A histidine in one of the target's loops offered a binder a ring to pack against and nitrogens for hydrogen bonding. The target was a regulator from Streptomyces, possibly a single domain of it, and the binder was a 68-residue minibinder.

Target sequence: MTEHAHPSDRAHGNPLGTLELLTTLQFRPVPPGHAGIDCRFGYSVDDPFAVRMDLLVTAETRVTWVVGRDLLSAGTDRLSGEGDCKVWPSTGPGGRPSLHLRLESPHGHATFAADLTVLRRWLEDTYAMVPSGSEGALLDWATLTESLLPPV

Starting binder sequence: MRRRLRIGRLVFKAENIKVLESDPNRLVLKYKADDGEEYFIILNKRTKWAFVLFLDGSVVEAAPYRFE

This is the structural model for those sequences.
Amino acid sequence: MTEHAHPSDRAHGNPLGTLELLTTLQFRPVPPGHAGIDCRFGYSVDDPFAVRMDLLVTAETRVTWVVGRDLLSAGTDRLSGEGDCKVWPSTGPGGRPSLHLRLESPHGHATFAADLTVLRRWLEDTYAMVPSGSEGALLDWATLTESLLPPV
Amino acid sequence: MRRRLRIGRLVFKAENIKVLESDPNRLVLKYKADDGEEYFIILNKRTKWAFVLFLDGSVVEAAPYRFE
Repeated sequence: MTEHAHPSDRAHGNPLGTLELLTTLQFRPVPPGHAGIDCRFGYSVDDPFAVRMDLLVTAETRVTWVVGRDLLSAGTDRLSGEGDCKVWPSTGPGGRPSLHLRLESPHGHATFAADLTVLRRWLEDTYAMVPSGSEGALLDWATLTESLLPPV
Repeated sequence: MRRRLRIGRLVFKAENIKVLESDPNRLVLKYKADDGEEYFIILNKRTKWAFVLFLDGSVVEAAPYRFE
């Protein structure tokens, strides 16, 4: 009867106010299962507009991409984004929905594919935690602005 | 005679490879090229395919690999 709030947070290794998803990204255009990397998607109330994508190179080494949460969400429905990050839905193996991400850096680019159904559900959980349009309330812009002003 | 790791059209000198992690399914290497550029190389032992990544996570290549 007492609903304790966060077994799912702990199941994903989540501190309070965060959500994580561990899934495998496939490199495009390589055949599925041939070349993939584990990715931890992370969302935190401390950075409510963004999703972190940690490519898990080793147990101790990761490479991080940051992508807009709304961009990822829009990308589940239609080709979205400009410049350094484009996201779009596609059909994966066996007719399973796939989400494609093209990410660019100064050195080059990468195109990855993720399970669309899994990622969409996880994004819905982030919006349940911080609804669309509520992100700004989590940022203390007035305090940040005061910290940047000279004390006199 | 120098041994090499080939990944698609790319060739990596064995002497510039460091092993970061190895398990039954994969081998993870760090490579420092002669020009100072560094890469992660992730070898899938089951499929014989590899990823080559810049340290910022962009993908240089994904292809079958072989040791020569």

All structures and changes in binding were predicted computationally, and none was confirmed by measurement.

That histidine, His107, lay in the target loop running from Ser105 to Gly108. The site also included a largely nonpolar patch around target Phe27 and a loop spanning target Val57 to Thr61. Each mutant was made from the best binder so far, called the working design, and compared with it.

## Mutant 1: Ser58Leu

The sequence containing Ser58Leu was predicted to bind the target more loosely than the starting design. Binder Ser58, in a loop, had hydrogen-bonded to target Ser105 and rested against Gly108 and His109. Leucine removed the hydroxyl and added a branched side chain, and no reliable complex emerged. Either difference could have been responsible.

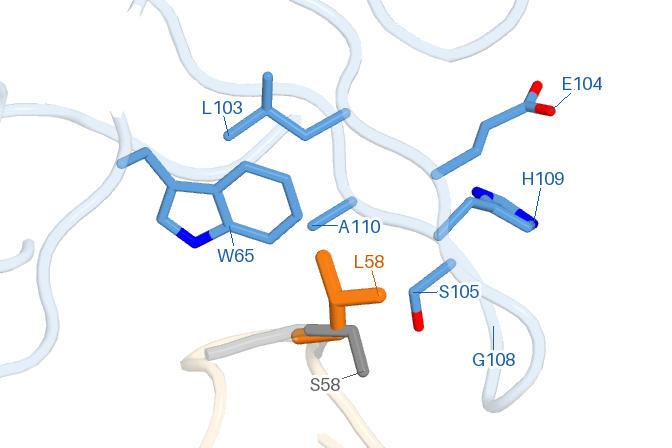
Ser58Leu near target Ser105, Gly108 and His109, with the old side chain in gray, the new one in orange and target residues in blue. Each close-up shows one of several predicted models, with close polar atoms joined by dashes; a bond that most other predictions lack is treated as absent in the text.

## Mutant 2: Ser58Lys

With Ser58Lys, the binder likely ranked below the working design in predicted binding. Lysine can donate hydrogen bonds, but it is charged and far longer than serine, and the mutant could not be placed with confidence. Space beside target Gly108 and His109 may have been limited.

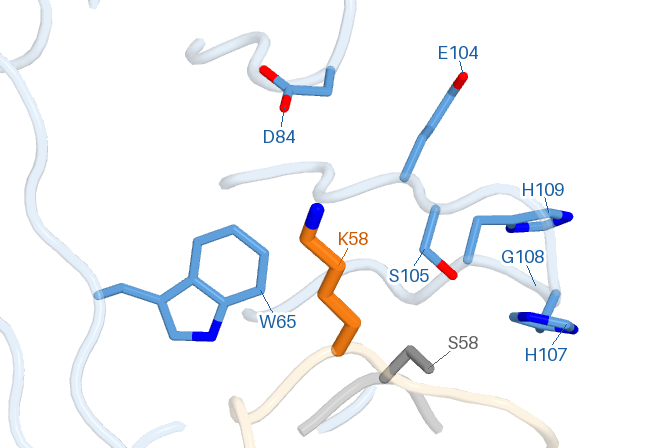
Ser58Lys near target Asp84, Ser105, Gly108 and His109.

## Mutant 3: Glu37Met, Ser58Arg, Ala62Ile

The variant with Glu37Met, Ser58Arg and Ala62Ile was expected to lose affinity. Binder Glu37 had hydrogen-bonded to target His107, a role for which methionine is poorly suited, and binder Ala62 had touched target Phe27. Arginine put another long side chain at 58. The binding mode became uncertain, and no one substitution could be blamed.

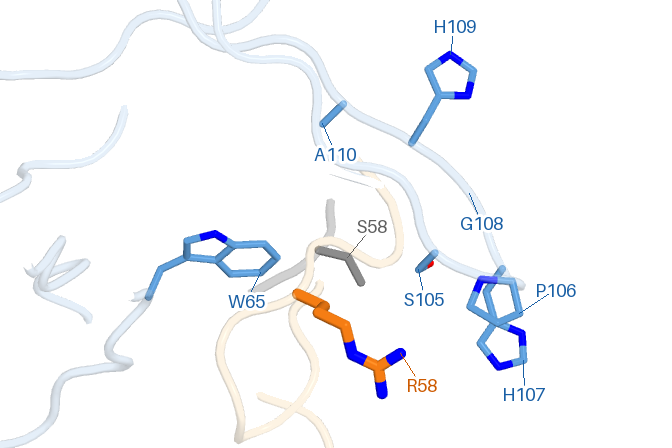
Ser58Arg beside the target stretch from Ser105 to Ala110.

## Mutant 4: Leu20Lys, Trp49Tyr

With Leu20Lys and Trp49Tyr in place, the modelled target was engaged worse than by the working design. On separate binder strands, Leu20 had leaned on target Thr58, and Trp49 had covered target Val30, Pro31 and His34. The mutant had no dependable fit, perhaps because of the added charge, the smaller ring or both.

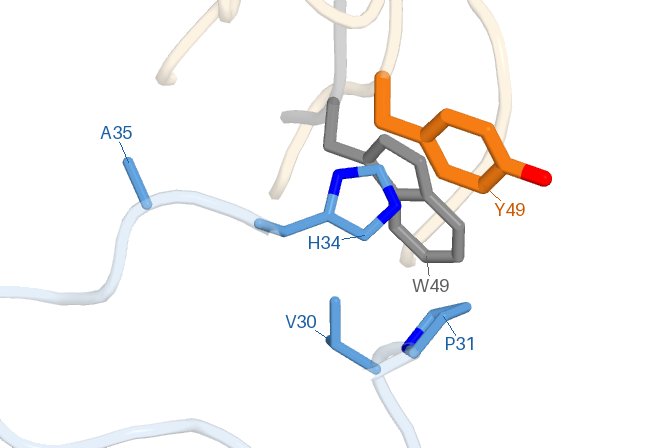
Trp49Tyr near target Val30, Pro31 and His34.

## Mutant 5: Glu21Asp, Asp56Glu, Gly57Ser

Against the target, the variant with Glu21Asp, Asp56Glu and Gly57Ser performed worse in prediction. Binder Glu21 had reached the backbone of target Ala59, binder Asp56 had hydrogen-bonded to target Ser105 and His107, and binder Gly57 had only grazed the target. No clear complex formed. Exchanging the acids preserved charge but altered reach, which hydrogen bonds may not tolerate, and serine could also have strained the loop.

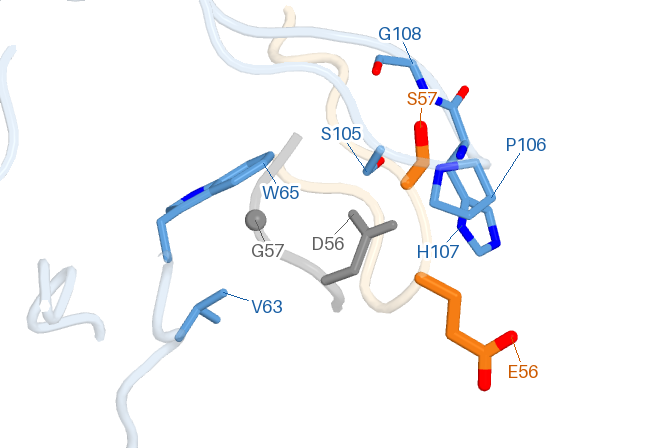
Asp56Glu and Gly57Ser, with the variant laid onto the earlier design's pose, near target Trp65, Ser105 and His107.

## Mutant 6: Phe54Asp

The sequence containing Phe54Asp bound more loosely in the computation. Binder Phe54 had lain against target His107, and with aspartate the placement became unreliable. An acid can pair with histidine, but here the ring's packing surface appeared more useful.

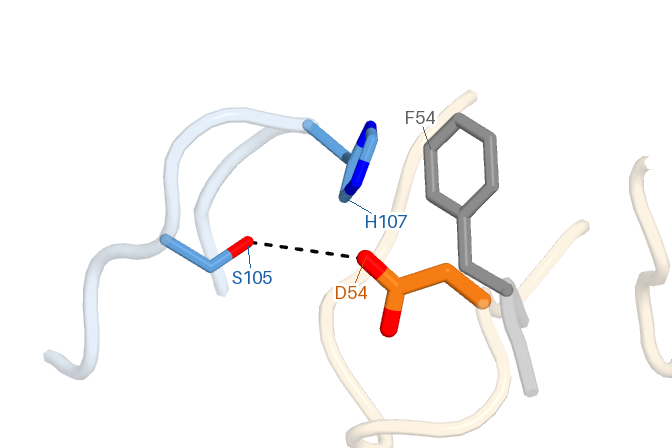
Phe54Asp near target Ser105 and His107.

## Mutant 7: Ser58Ala

With Ser58Ala, the binder ranked far above the working design in predicted binding, and it became the new working design. Alanine gave up the hydrogen bond to target Ser105, kept the packing against Gly108 and His109, and added contact with His107.

The hydroxyl was therefore dispensable, and the leucine and lysine results were better explained by size. A methyl group probably let the two loops nestle together without burying a polar group.

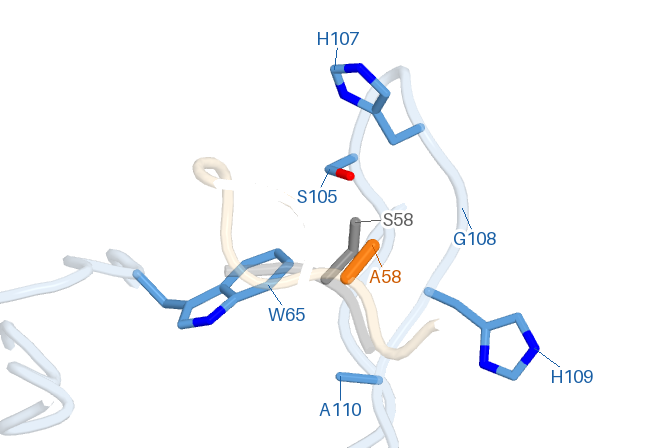
Ser58Ala near target Ser105, His107, Gly108 and His109.

## Mutant 8: Phe51Ile, Leu55Tyr, Ala58Gln

The variant with Phe51Ile, Leu55Tyr and Ala58Gln was predicted to lose much of its affinity. Binder Phe51 had covered target Phe27, Ala35, Gly36 and Ile37, while binder Leu55 had merely brushed target Val63. No trustworthy complex remained. Glutamine plausibly crowded position 58, although the other substitutions may have contributed.

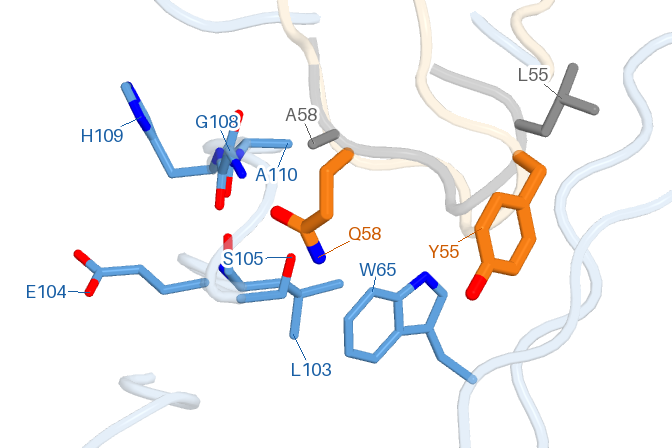
Ala58Gln and Leu55Tyr near target Trp65, Ser105, Gly108 and His109.

## Mutant 9: Leu20Thr, Trp49Asn, Ala58Gln

With Leu20Thr, Trp49Asn and Ala58Gln in place, predicted engagement of the target was far worse. Smaller polar residues replaced the binder's nonpolar contacts with target Thr58 and with Val30, Pro31 and His34, and position 58 grew again. Any of these could explain why the binder found no definite position.

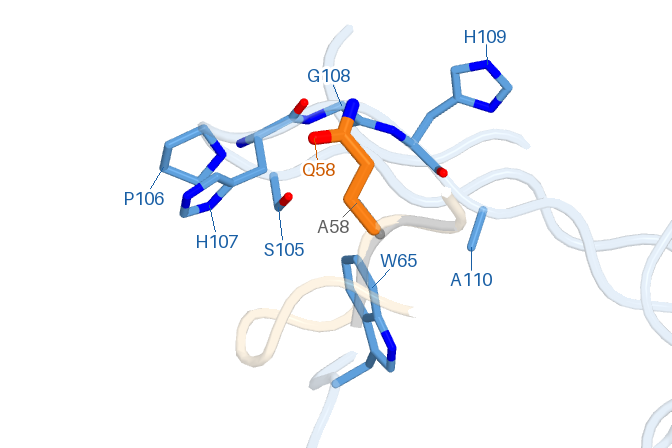
Ala58Gln, with the variant laid onto the earlier design's pose, near target His107, Gly108 and His109.

## Mutant 10: Phe51Met, Phe54Tyr, Ala62Val

Against the target, the variant with Phe51Met, Phe54Tyr and Ala62Val was computed to perform better, and all three substitutions were carried forward. Binder Met51 kept contact with target Phe27, Ala35 and Gly36 but lost Ile37. Binder Tyr54 still packed against target His107. Binder Ala62 had by now only skimmed target Val30, whereas valine packed against it.

Valine may have filled a small gap, and flexible methionine may have adapted to the nonpolar patch, but their separate effects were unknown.

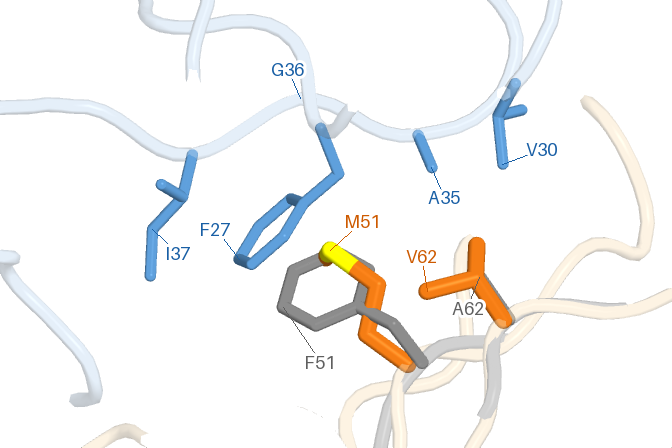
Phe51Met and Ala62Val near target Phe27, Val30, Ala35, Gly36 and Ile37.

## Mutant 11: Arg2Pro, Val28Ala

The sequence containing Arg2Pro and Val28Ala was predicted to bind more tightly and became the working design. Binder position 2 made no lasting target contact as either residue. Binder Val28 had packed against target Thr58, whereas alanine only grazed Val57 and Thr58, and binder Ile42 newly met target Val57. Trimming position 28 may have let that target loop settle differently, though an indirect effect of proline could not be excluded.

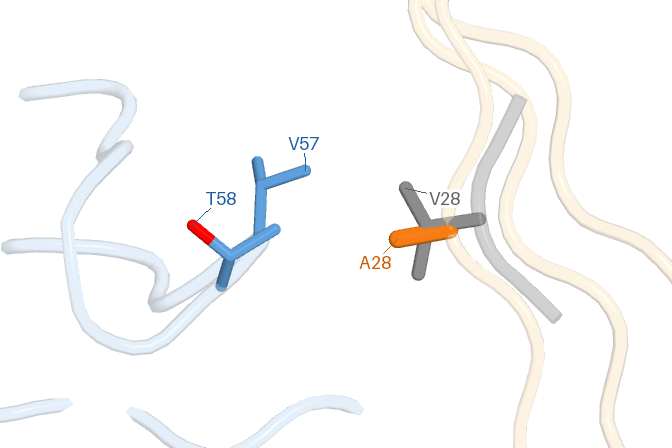
Val28Ala near target Val57 and Thr58.

## Mutant 12: Arg26Gln, Phe40Trp, Leu53Phe

With Arg26Gln, Phe40Trp and Leu53Phe, the binder ranked far below the working design in predicted binding. Binder Arg26 had hydrogen-bonded to the backbone of target Val57. Binder Phe40 had rested on target Val57, Thr61 and Val63, and binder Leu53 on target Phe27. The complex became doubtful, possibly because glutamine was too short or the larger side chains overfilled occupied space.

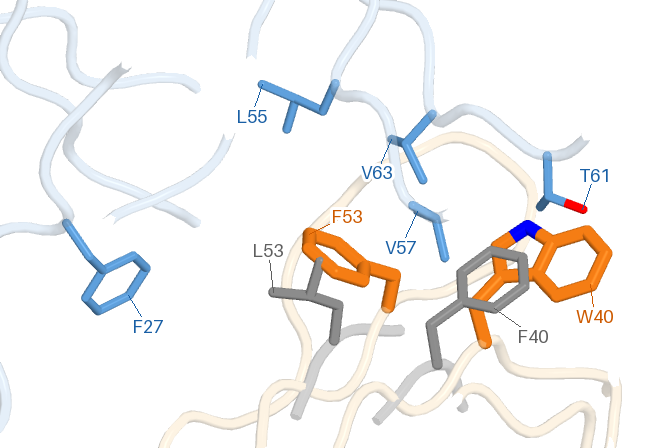
Phe40Trp and Leu53Phe near target Phe27, Val57, Thr61 and Val63.

## Mutant 13: Phe40Asn, Trp49Tyr, Val59Leu

The variant with Phe40Asn, Trp49Tyr and Val59Leu was expected to suffer a large loss of affinity. Asparagine removed the ring from binder position 40, and tyrosine offered less surface to target Val30 and His34. Binder Val59 had packed against target Phe27 and Ala110 and made a backbone hydrogen bond with His109, which a longer side chain might disturb. No convincing arrangement emerged, and the causes could not be separated.

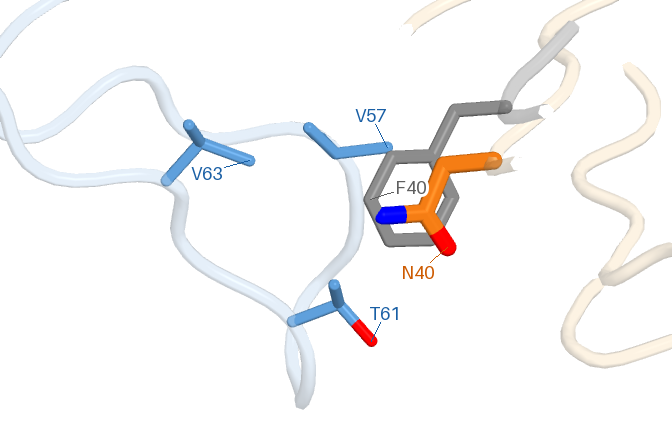
Phe40Asn near target Val57, Thr61 and Val63.

## Mutant 14: Lys48Gly

With Lys48Gly in place, the modelled target was engaged about as well as before, and the working design kept its lysine. Neither residue made a persistent target contact. Although it neighbored Trp49 on a binder strand, this side chain apparently mattered little to the interface.

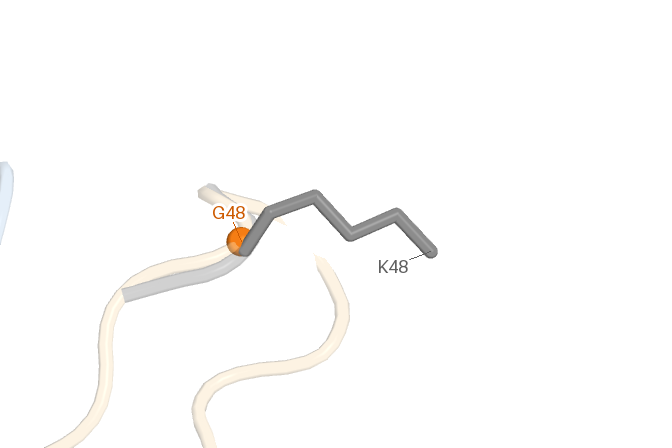
Lys48Gly, with no target residue close enough to be drawn.

## Mutant 15: Leu20Val

Against the target, the Leu20Val variant was predicted to perform far worse. Binder Leu20 had packed against target Thr58, and this substitution alone left no credible complex. Valine is also nonpolar, but it is shorter and branches nearer the backbone. Leucine's shape and reach therefore seemed important, consistent with the mutants carrying lysine or threonine here.

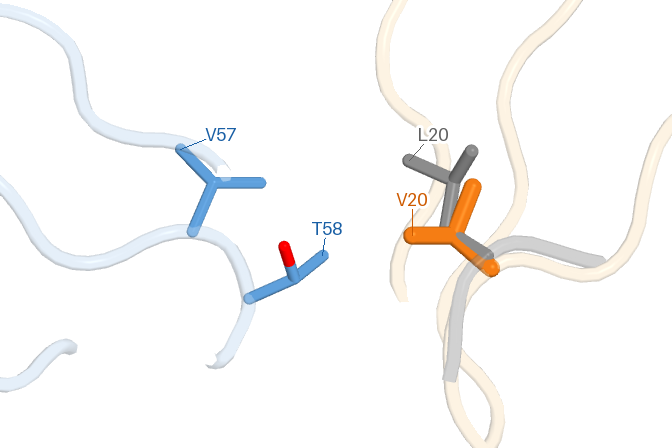
Leu20Val near target Val57 and Thr58.

## Mutant 16: Glu21Gln, Met51Lys, Leu55Tyr

The sequence containing Glu21Gln, Met51Lys and Leu55Tyr bound far more loosely in prediction. Glutamine neutralized the binder residue that had touched target Thr58 and hydrogen-bonded to the Ala59 backbone, while tyrosine enlarged a residue that scarcely met target Val63. Lysine put a charge where methionine had faced target Phe27, Ala35 and Gly36. Burying that charge was a plausible, though untested, reason why no clear fit was found.

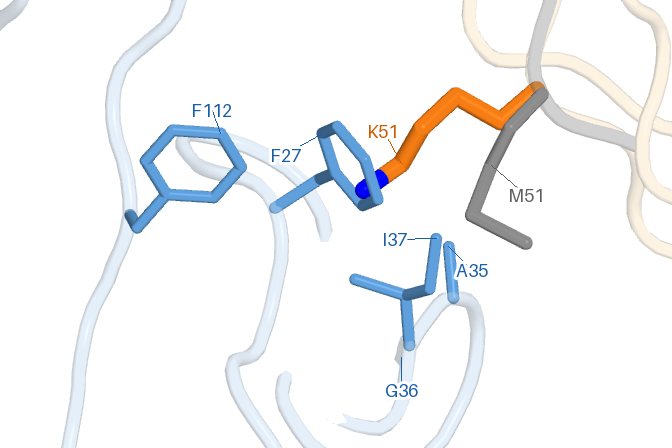
Met51Lys, with the variant laid onto the earlier design's pose, near target Phe27, Ala35, Gly36 and Ile37.

## Mutant 17: Arg26Tyr, Tyr54Gly, Ala58Thr

With Arg26Tyr, Tyr54Gly and Ala58Thr, the binder's predicted rank fell far below the working design's. The arginine that had bonded to the backbone of target Val57 was gone, as was the ring against target His107, and threonine added bulk beside target Gly108. Each may have contributed to the unresolved binding mode.

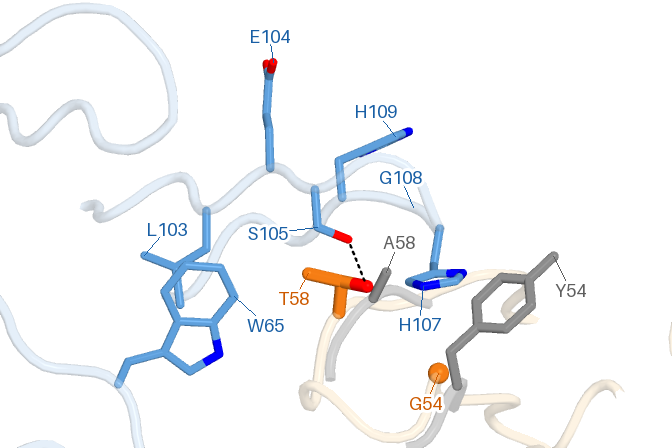
Ala58Thr and Tyr54Gly near target Ser105, His107, Gly108 and His109.

## What the predictions favored

The best design overall was mutant 11, which carried Arg2Pro, Val28Ala, Phe51Met, Phe54Tyr, Ser58Ala and Ala62Val. It was predicted to bind far better than the starting design, with a confidently modelled interface.

Final binder sequence: MPRRLRIGRLVFKAENIKVLESDPNRLALKYKADDGEEYFIILNKRTKWAMVLYLDGAVVEVAPYRFE

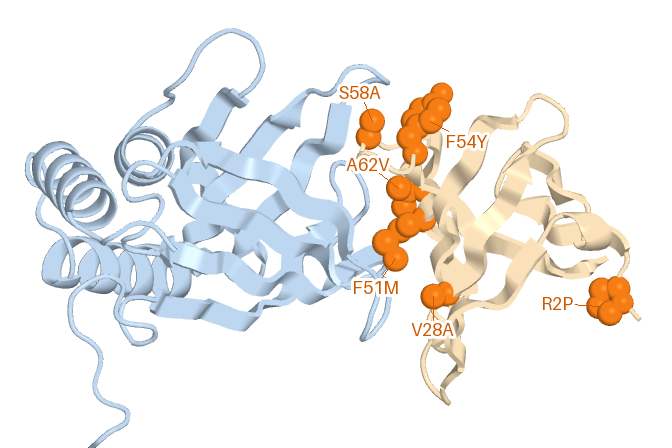
The final complex, with the target in pale blue, the binder in pale orange and side chains that differ from the start as orange spheres.

At the target's His107 loop, the predictions favored a very small nonpolar residue at binder position 58 and an aromatic ring at 54. Binder Glu37 and Asp56 supplied hydrogen bonds to His107, and binder Val59 paired its backbone with target His109.

Around target Phe27, Val30 and His34, they favored nonpolar cover from binder Trp49, Met51, Leu53, Val59 and Val62, with binder Thr47 bonding to the His34 backbone. At the target's Val57 loop, they favored packing by binder Leu20, Phe40 and Ile42, with binder Glu21 and Arg26 reaching backbone atoms and a small residue accepted at 28.

The clearest things to avoid, each tested alone, were a large side chain at binder position 58, an acid replacing the ring at 54, and shortening Leu20 to valine. Combined substitutions also cautioned, less firmly, against polar residues at 40, 49 or 51 and against changing the reach of the hydrogen-bonding side chains.